# Side-chain substitutions in a minibinder for an IraD/Gp25-like protein

The target is an IraD/Gp25-like domain-containing protein from Hyphomicrobiales.

Target sequence: MVQIDYLHWQHKVTLGANAAWGEIAVGLDDLHQAVRIIVLTPKRSVPTEPEKFCDALDYIDRPPAVAIPAIKRAVWDAITLWEPRIVLDGIEAEMVDLAHYAITISWHPVEGVLKEIQRTKVLLQEAA

Starting binder: GKSLEEELEELAKKAKNAESISEVSREMSKKIVEYLKKHGLKKDRKRRRSIAMQVNKMLRKLADEGKLSEKQRRKLLRKFMKELEKLMQ

Computed backbone of the complex, before any changes:
């Protein structure tokens, strides 16, 4: 895990590890991972689709009273536009250190076996 | 006449409660599907996505101008995306 070169974006979650688990666990784990990827992948980082994903990082250096609403808006919009398999129930954002935000994304699948609220937690911070 | 963007903006301003959010989301989605059909673009996923992102930019503008609350904006975007996907099958 630590063998990653320093050019790697630290916000990204490694999909390979979760995807190796096979089909039965795939539904929820894949959705959690998709949510993390959307939130942690900055716009303009996918060359063929520069508007894809999330601008929340643009706001982490603002005062918290401005940053928190902007981060929540950016995350809500990115997931709504890019992950149609879930319904968002809420987004909480908390500054845990200067320019570091803990984001809890509450959601449930649009159609599916589980009706229980799922929570995906991500840490939003600038890359090292 | 009015452009598609102007028509969508006028509709979006009417989304004040759960009932009107549902109606506006359906009407906006219907207008977009009709536009795509008229121009032979119904199967163009890139054009559909581009329009959805332009709708989101317009909704953010309305909220920033105080013509929608942020809560109304979020609910309208969600319902609109759901209706649009339904109409595109």

Every structure and binding outcome we discuss is predicted by computer, and none has been measured.

## 1. A52F and N56R

We begin with A52F and N56R, and the variant is expected to be a much weaker binder than its parent, the starting design. In the parent's third helix, A52 grazes target L81, while N56 hydrogen-bonds to target D77 and rests against both D77 and L81. The model cannot place the variant reliably. Both new side chains are larger, so crowding is plausible, but we cannot divide the blame.

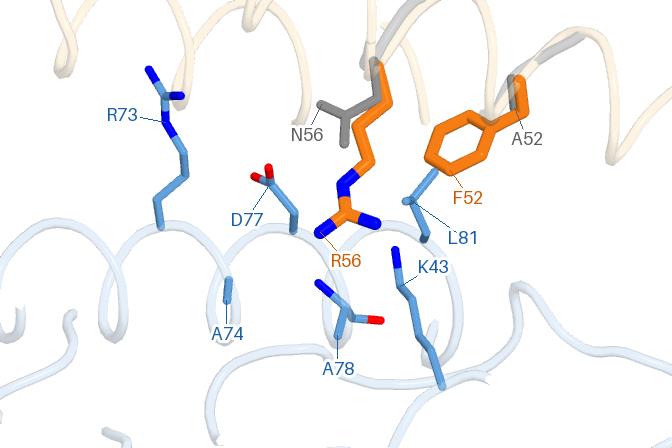
A52F and N56R, overlaid on the parent's pose near target D77 and L81, with old side chains gray, new ones orange and target residues blue. Here and below, any dashes link polar atoms that lie close in one sampled model; the discussion ignores those that don't recur across predictions.

## 2. A63W

A63W comes out far behind in the prediction. The alanine, further along helix 3, only brushes target R73, and with tryptophan there no dependable binding arrangement emerges. Perhaps the large ring intrudes where the binder's acidic side chains meet that arginine.

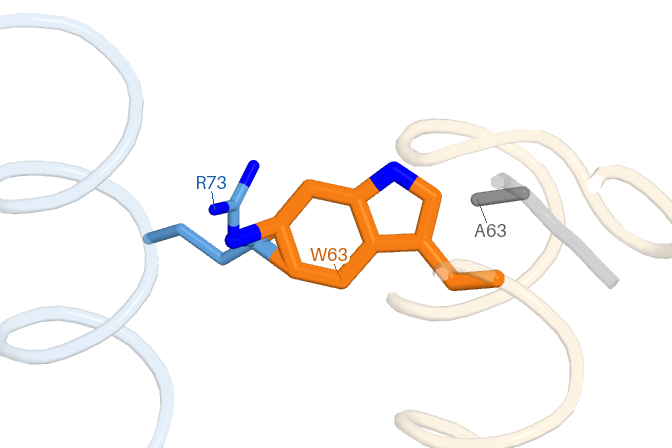
A63W beside target R73.

## 3. R73Q and E85F

With R73Q and E85F, both in helix 4, the design is much less likely to bind, by the model. Binder and target each have an R73, and in the parent these lie against each other despite their like charges. The binder's arginine also forms a salt bridge to target D77, while E85 just reaches target P84.

The variant's position on the target is uncertain. Glutamine cannot supply the charge for that bridge, which may matter, although the phenylalanine could also contribute.

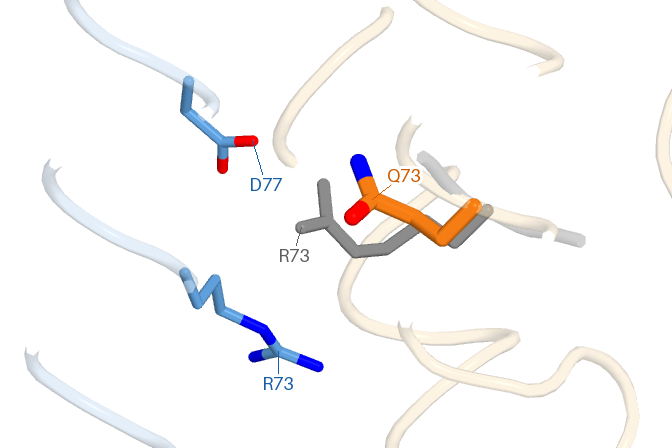
Binder R73Q, superimposed on the parent's pose, with target R73 and D77.

## 4. R49S and R74M

Next come R49S and R74M, which together fall far behind in the prediction. Serine in helix 3 still touches target W82, and methionine in helix 4 still touches target W76, as the arginines did. The losses appear elsewhere: binder R73, L77 and M81 no longer pack against target R73, D77 and T80, respectively. This suggests that helix 4 sits less snugly, though either substitution could be responsible.

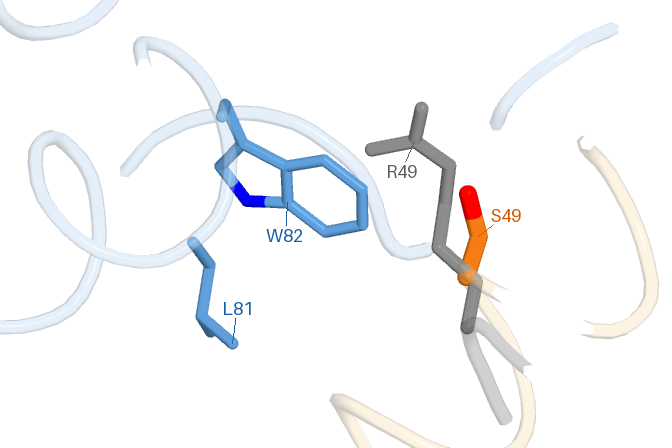
R49S with target L81 and W82.

## 5. A52E

A52E alone is expected to give a far weaker binder. The alanine's light touch on target L81 gives way to a complex the model cannot settle on. Glutamate adds bulk and charge beside a hydrophobic side chain, and either could be unwelcome. A residue that makes little contact can still be hard to replace.

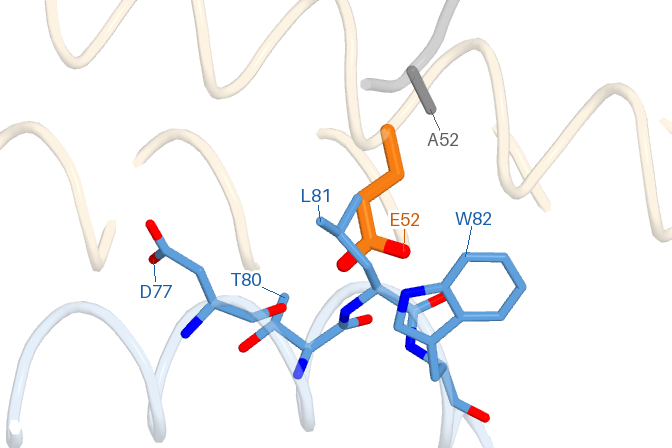
A52E, laid over the parent's pose, near target D77, T80, L81 and W82.

## 6. R49L

The R49L variant is less likely to bind, by the model. Arginine lies against target W82, whereas leucine only skims W82 and L81, and binder N56 loses its packing against target L81. A hydrophobic residue might seem a natural match for this patch, but the shorter, branched leucine apparently reaches it less well than arginine's long chain.

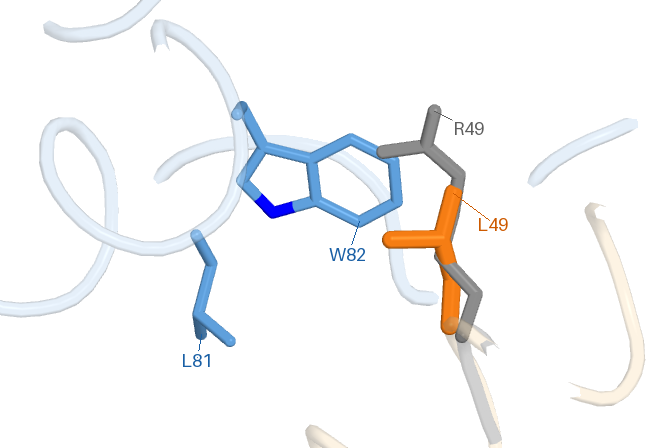
R49L next to target L81 and W82.

## 7. E70R and R78K

Combining E70R with R78K puts the design far behind in the prediction. In the parent's helix 4, E70 forms a salt bridge with target R73, and R78 rests on target W76 while hydrogen-bonding to the backbone of target L88.

We get no trustworthy arrangement for the variant. Reversing the charge at 70 would turn attraction into repulsion, and lysine at 78 lacks arginine's flat, hydrogen-bonding head. Either could explain the result.

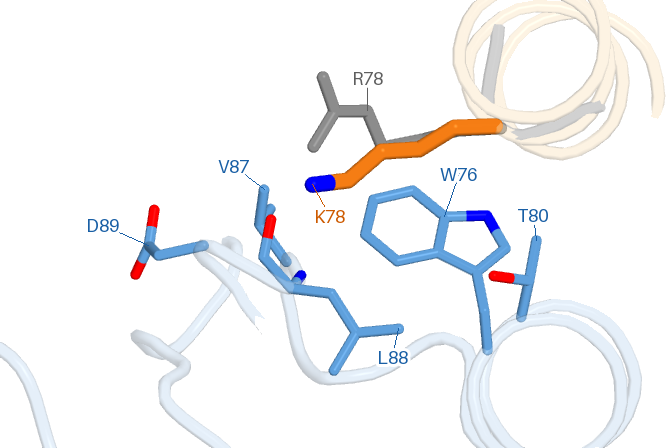
R78K, overlaid on the parent's pose, with target W76, V87 and L88.

## 8. M53I

M53I is expected to make a stronger binder. Methionine at this helix 3 position contacts target E51 and W82. Isoleucine keeps those contacts and, in this structure, also reaches target L81. Its compact, branched shape may fit the hydrophobic patch more closely. We carry M53I forward, and this design becomes the parent.

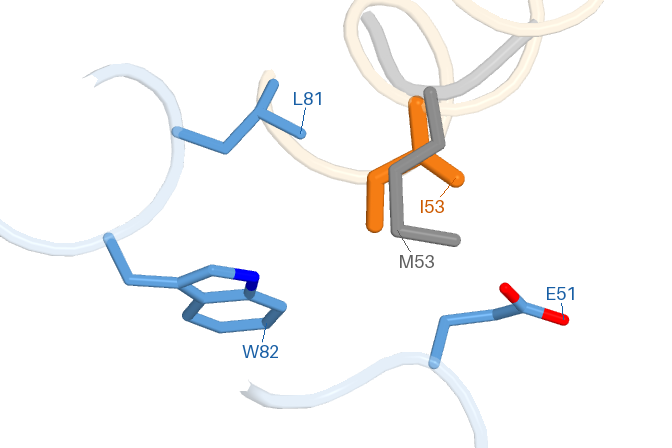
M53I among target E51, L81 and W82.

## 9. A52L and D64E

With A52L and D64E, the model finds binding much less likely. The parent has A52 at the edge of target L81 and D64 in a salt bridge with target R73, but the variant has no reliable placement. Glutamate keeps the charge at 64 while changing its reach. Although the pair cannot be separated, phenylalanine, glutamate and leucine at 52 have all accompanied large losses, which suggests that space there is limited.

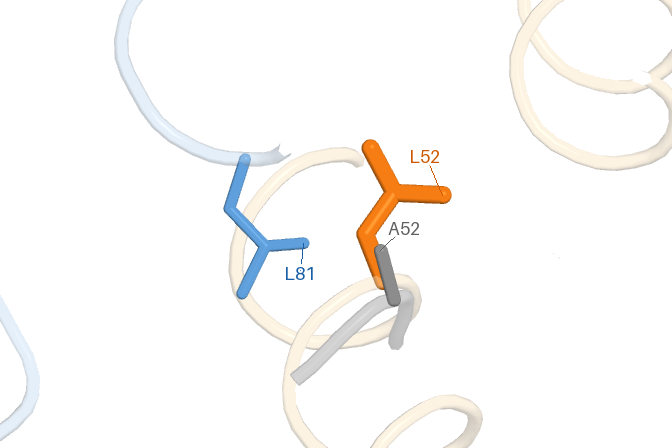
A52L beside target L81.

## 10. R49M and E85M

R49M together with E85M comes out ahead in the prediction. M49 keeps the arginine's contact with target W82 and also settles against L81. In helix 4, M85 lightly touches target P84, where this parent's glutamate has no persistent contact.

Methionine is long and flexible like arginine, but uncharged, so it may reach the patch that leucine only skimmed. Neither substitution is tested alone, and both pass into the new parent.

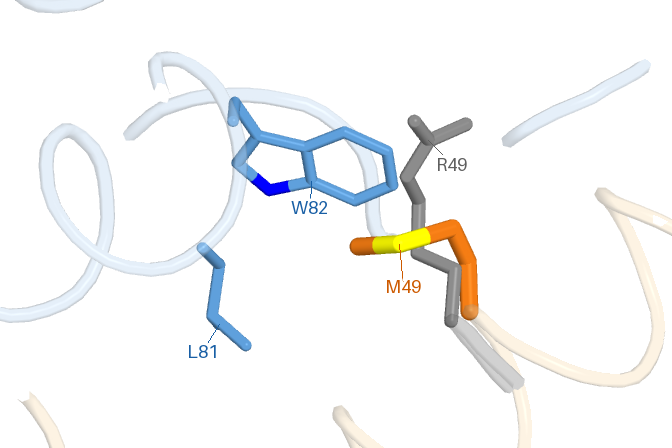
R49M with target L81 and W82.

## 11. N56R and R60W

The pair N56R and R60W is expected to be a weaker binder. R56 keeps the packing against target D77 and L81 and replaces asparagine's hydrogen bond with salt bridges to target D55 and D77, but it also approaches the positive target K43.

One turn along helix 3, W60 still lies against target R73, shedding both arginine's like-charge pairing there and its salt bridge to D77. Binder E70 gains packing against target R73, while binder R74 loses a backbone hydrogen bond with target W76. The new salt bridges evidently do not secure an overall gain.

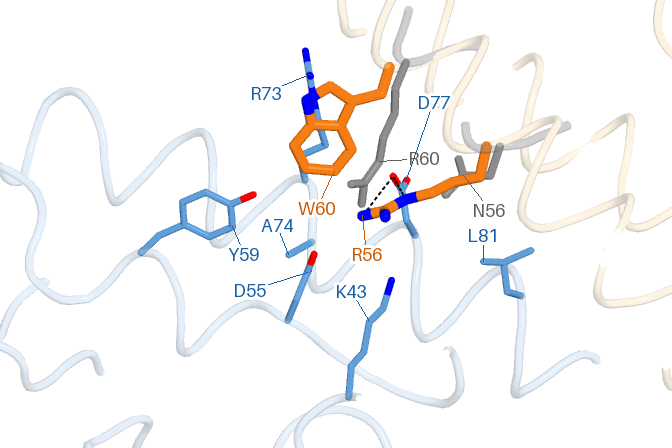
N56R and R60W with target K43, D55, R73, D77 and L81.

## 12. I53Y and R78H

I53Y with R78H also trails the parent in the prediction. Tyrosine keeps isoleucine's contact with target E51 but loses W82. Histidine touches target V87, giving up arginine's hold on W76 and the L88 backbone.

Elsewhere, binder R45 gains a salt bridge to target E49. However, the binder loses its N56 packing against target L81, its K57 salt bridge to target E51 and its R74 backbone hydrogen bond with target W76. Weaker engagement of the target's tryptophans is a plausible cause, and it involves both substitutions.

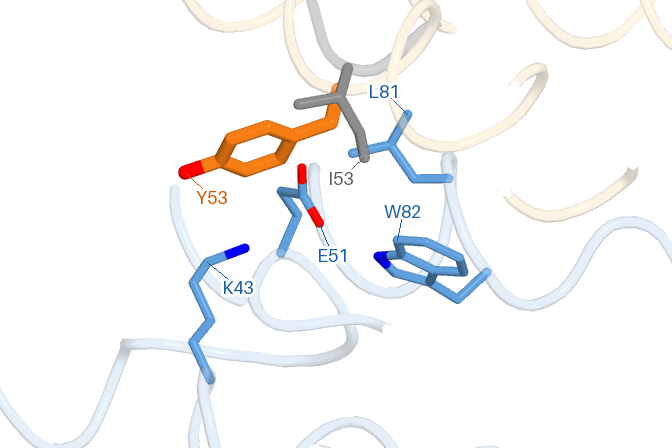
I53Y near target E51, L81 and W82.

## 13. E70Q and R73K

E70Q and R73K leave the design far less likely to bind, by the model. In the parent, E70 pairs with target R73, while the binder's R73 lies against that same arginine and bridges to target D77. The variant cannot be positioned with confidence. These changes look conservative, but glutamine removes a charge and lysine removes a flat group that can stack against another arginine.

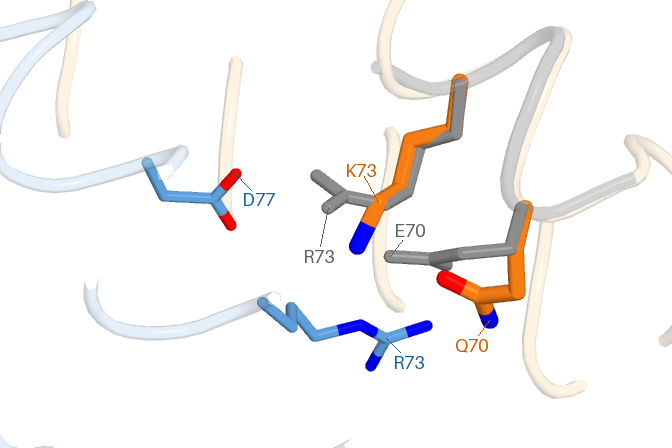
Binder E70Q and R73K, superimposed on the parent's pose, with target R73 and D77.

## 14. E70L and R74Q

For E70L with R74Q, we again expect a much weaker binder. Leucine cannot make E70's salt bridge to target R73, and glutamine replaces an arginine that lies along target W76 and shares a backbone hydrogen bond with it. No convincing complex emerges. Every variant that removes the acid at 70 fares badly, although each carries a second substitution, so its importance remains an inference.

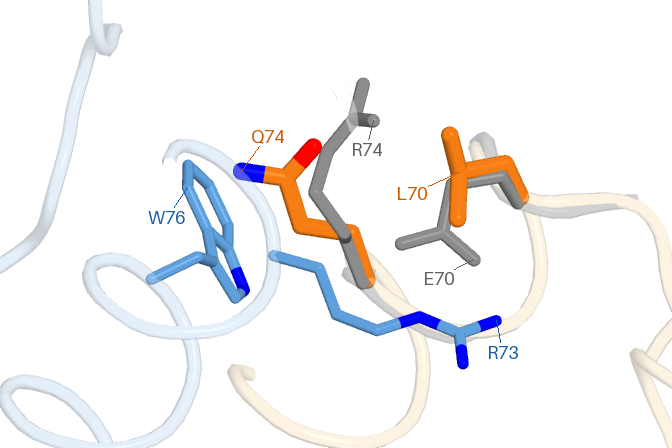
E70L and R74Q, laid over the parent's pose, with target R73 and W76.

## 15. N56R

Now we take N56R alone, and it comes out far behind in the prediction. Arginine retains the packing against target D77 and L81 and turns the hydrogen bond to D77 into a salt bridge, but sits close to target K43. Repulsion or extra bulk may outweigh the bridge.

The loss is larger than in step 11, which has the same parent. R60W therefore seems to soften the cost of R56, though that does not show it would help alone.

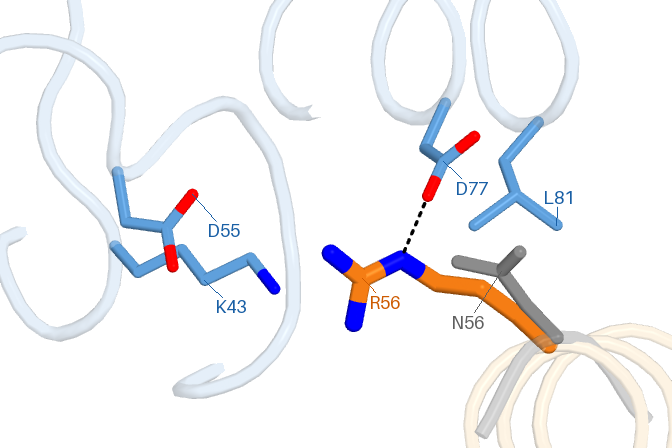
N56R with target K43, D55, D77 and L81.

## 16. M49F and K57R

With M49F and K57R, the design is expected to bind far more weakly. Phenylalanine keeps methionine's contact with target W82 but loses L81. R57 preserves lysine's salt bridge to target E51, and binder R60 gains one to target D55. A rigid ring may suit position 49 less well than a flexible chain, but these modest contact changes do not explain so large a drop.

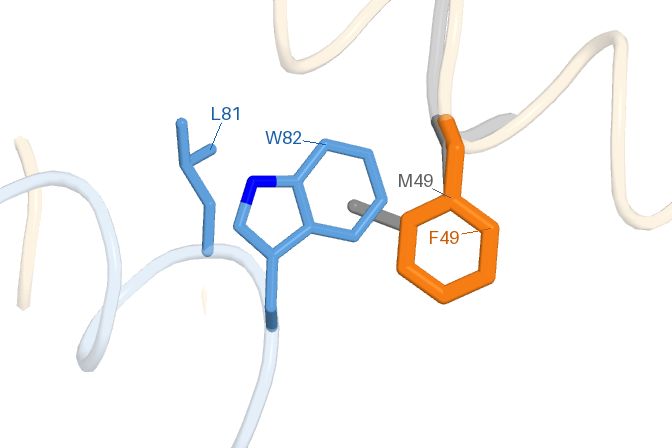
M49F beside target L81 and W82.

## 17. K67I and K82L

K67I and K82L make the design more likely to bind, by the model. Neither lysine has a lasting contact with the target, and neither does the new I67, in the loop between helices 3 and 4. L82, in helix 4, now rests against target V87, and binder R45 gains a salt bridge to target E49. Extending the hydrophobic surface toward V87 is a reasonable explanation, though an indirect contribution from I67 is possible. We keep both.

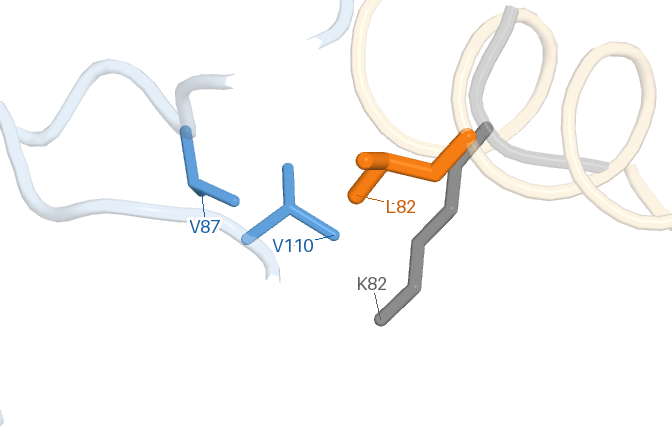
K82L with target V87 and V110.

## The resulting design

The best design combines R49M, M53I, K67I, K82L and E85M. It comes out far ahead of the start in the prediction, with a confidently modelled interface.

Final binder: GKSLEEELEELAKKAKNAESISEVSREMSKKIVEYLKKHGLKKDRKRRMSIAIQVNKMLRKLADEGILSEKQRRKLLRKFMLELMKLMQ

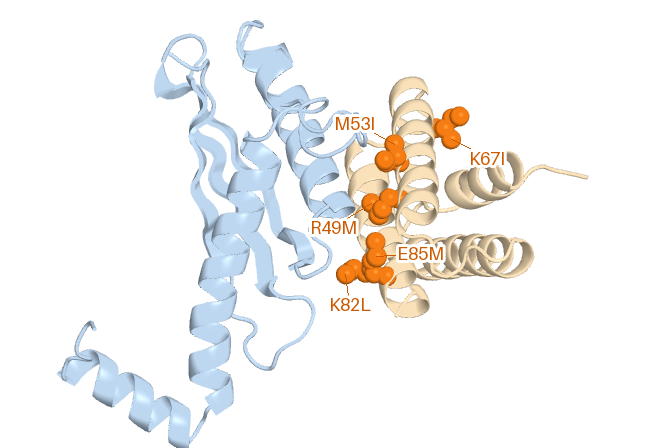
The final complex, with the target pale blue, the binder pale orange and side chains that differ from the start shown as orange spheres.

## What this target wants

The predictions favor a binder whose helices 3 and 4 combine close hydrophobic packing with well-placed charges. Around target L81 and W82, they prefer a long, flexible residue at binder position 49, such as methionine, and isoleucine at 53. Along helix 4, binder L77 and M81 cover target T80 and its neighbors, while L82 and M85 extend the packing to target V87 and P84.

At the polar center, the favored design offers D64 and E70 to target R73, and N56, R60 and its own R73 to target D77. Binder R74 and R78 lie against target W76, with R78 also bonding to the L88 backbone. At the edge, binder R45 and K57 pair with target E49 and E51. Many of these residues are changed only in pairs or not at all, so their individual weight is uncertain.

The predictions argue against enlarging binder A52, placing tryptophan at 63, arginine at 56 or leucine at 49, and, more tentatively, removing the acid at 70 or replacing the helix 4 arginines that face the target.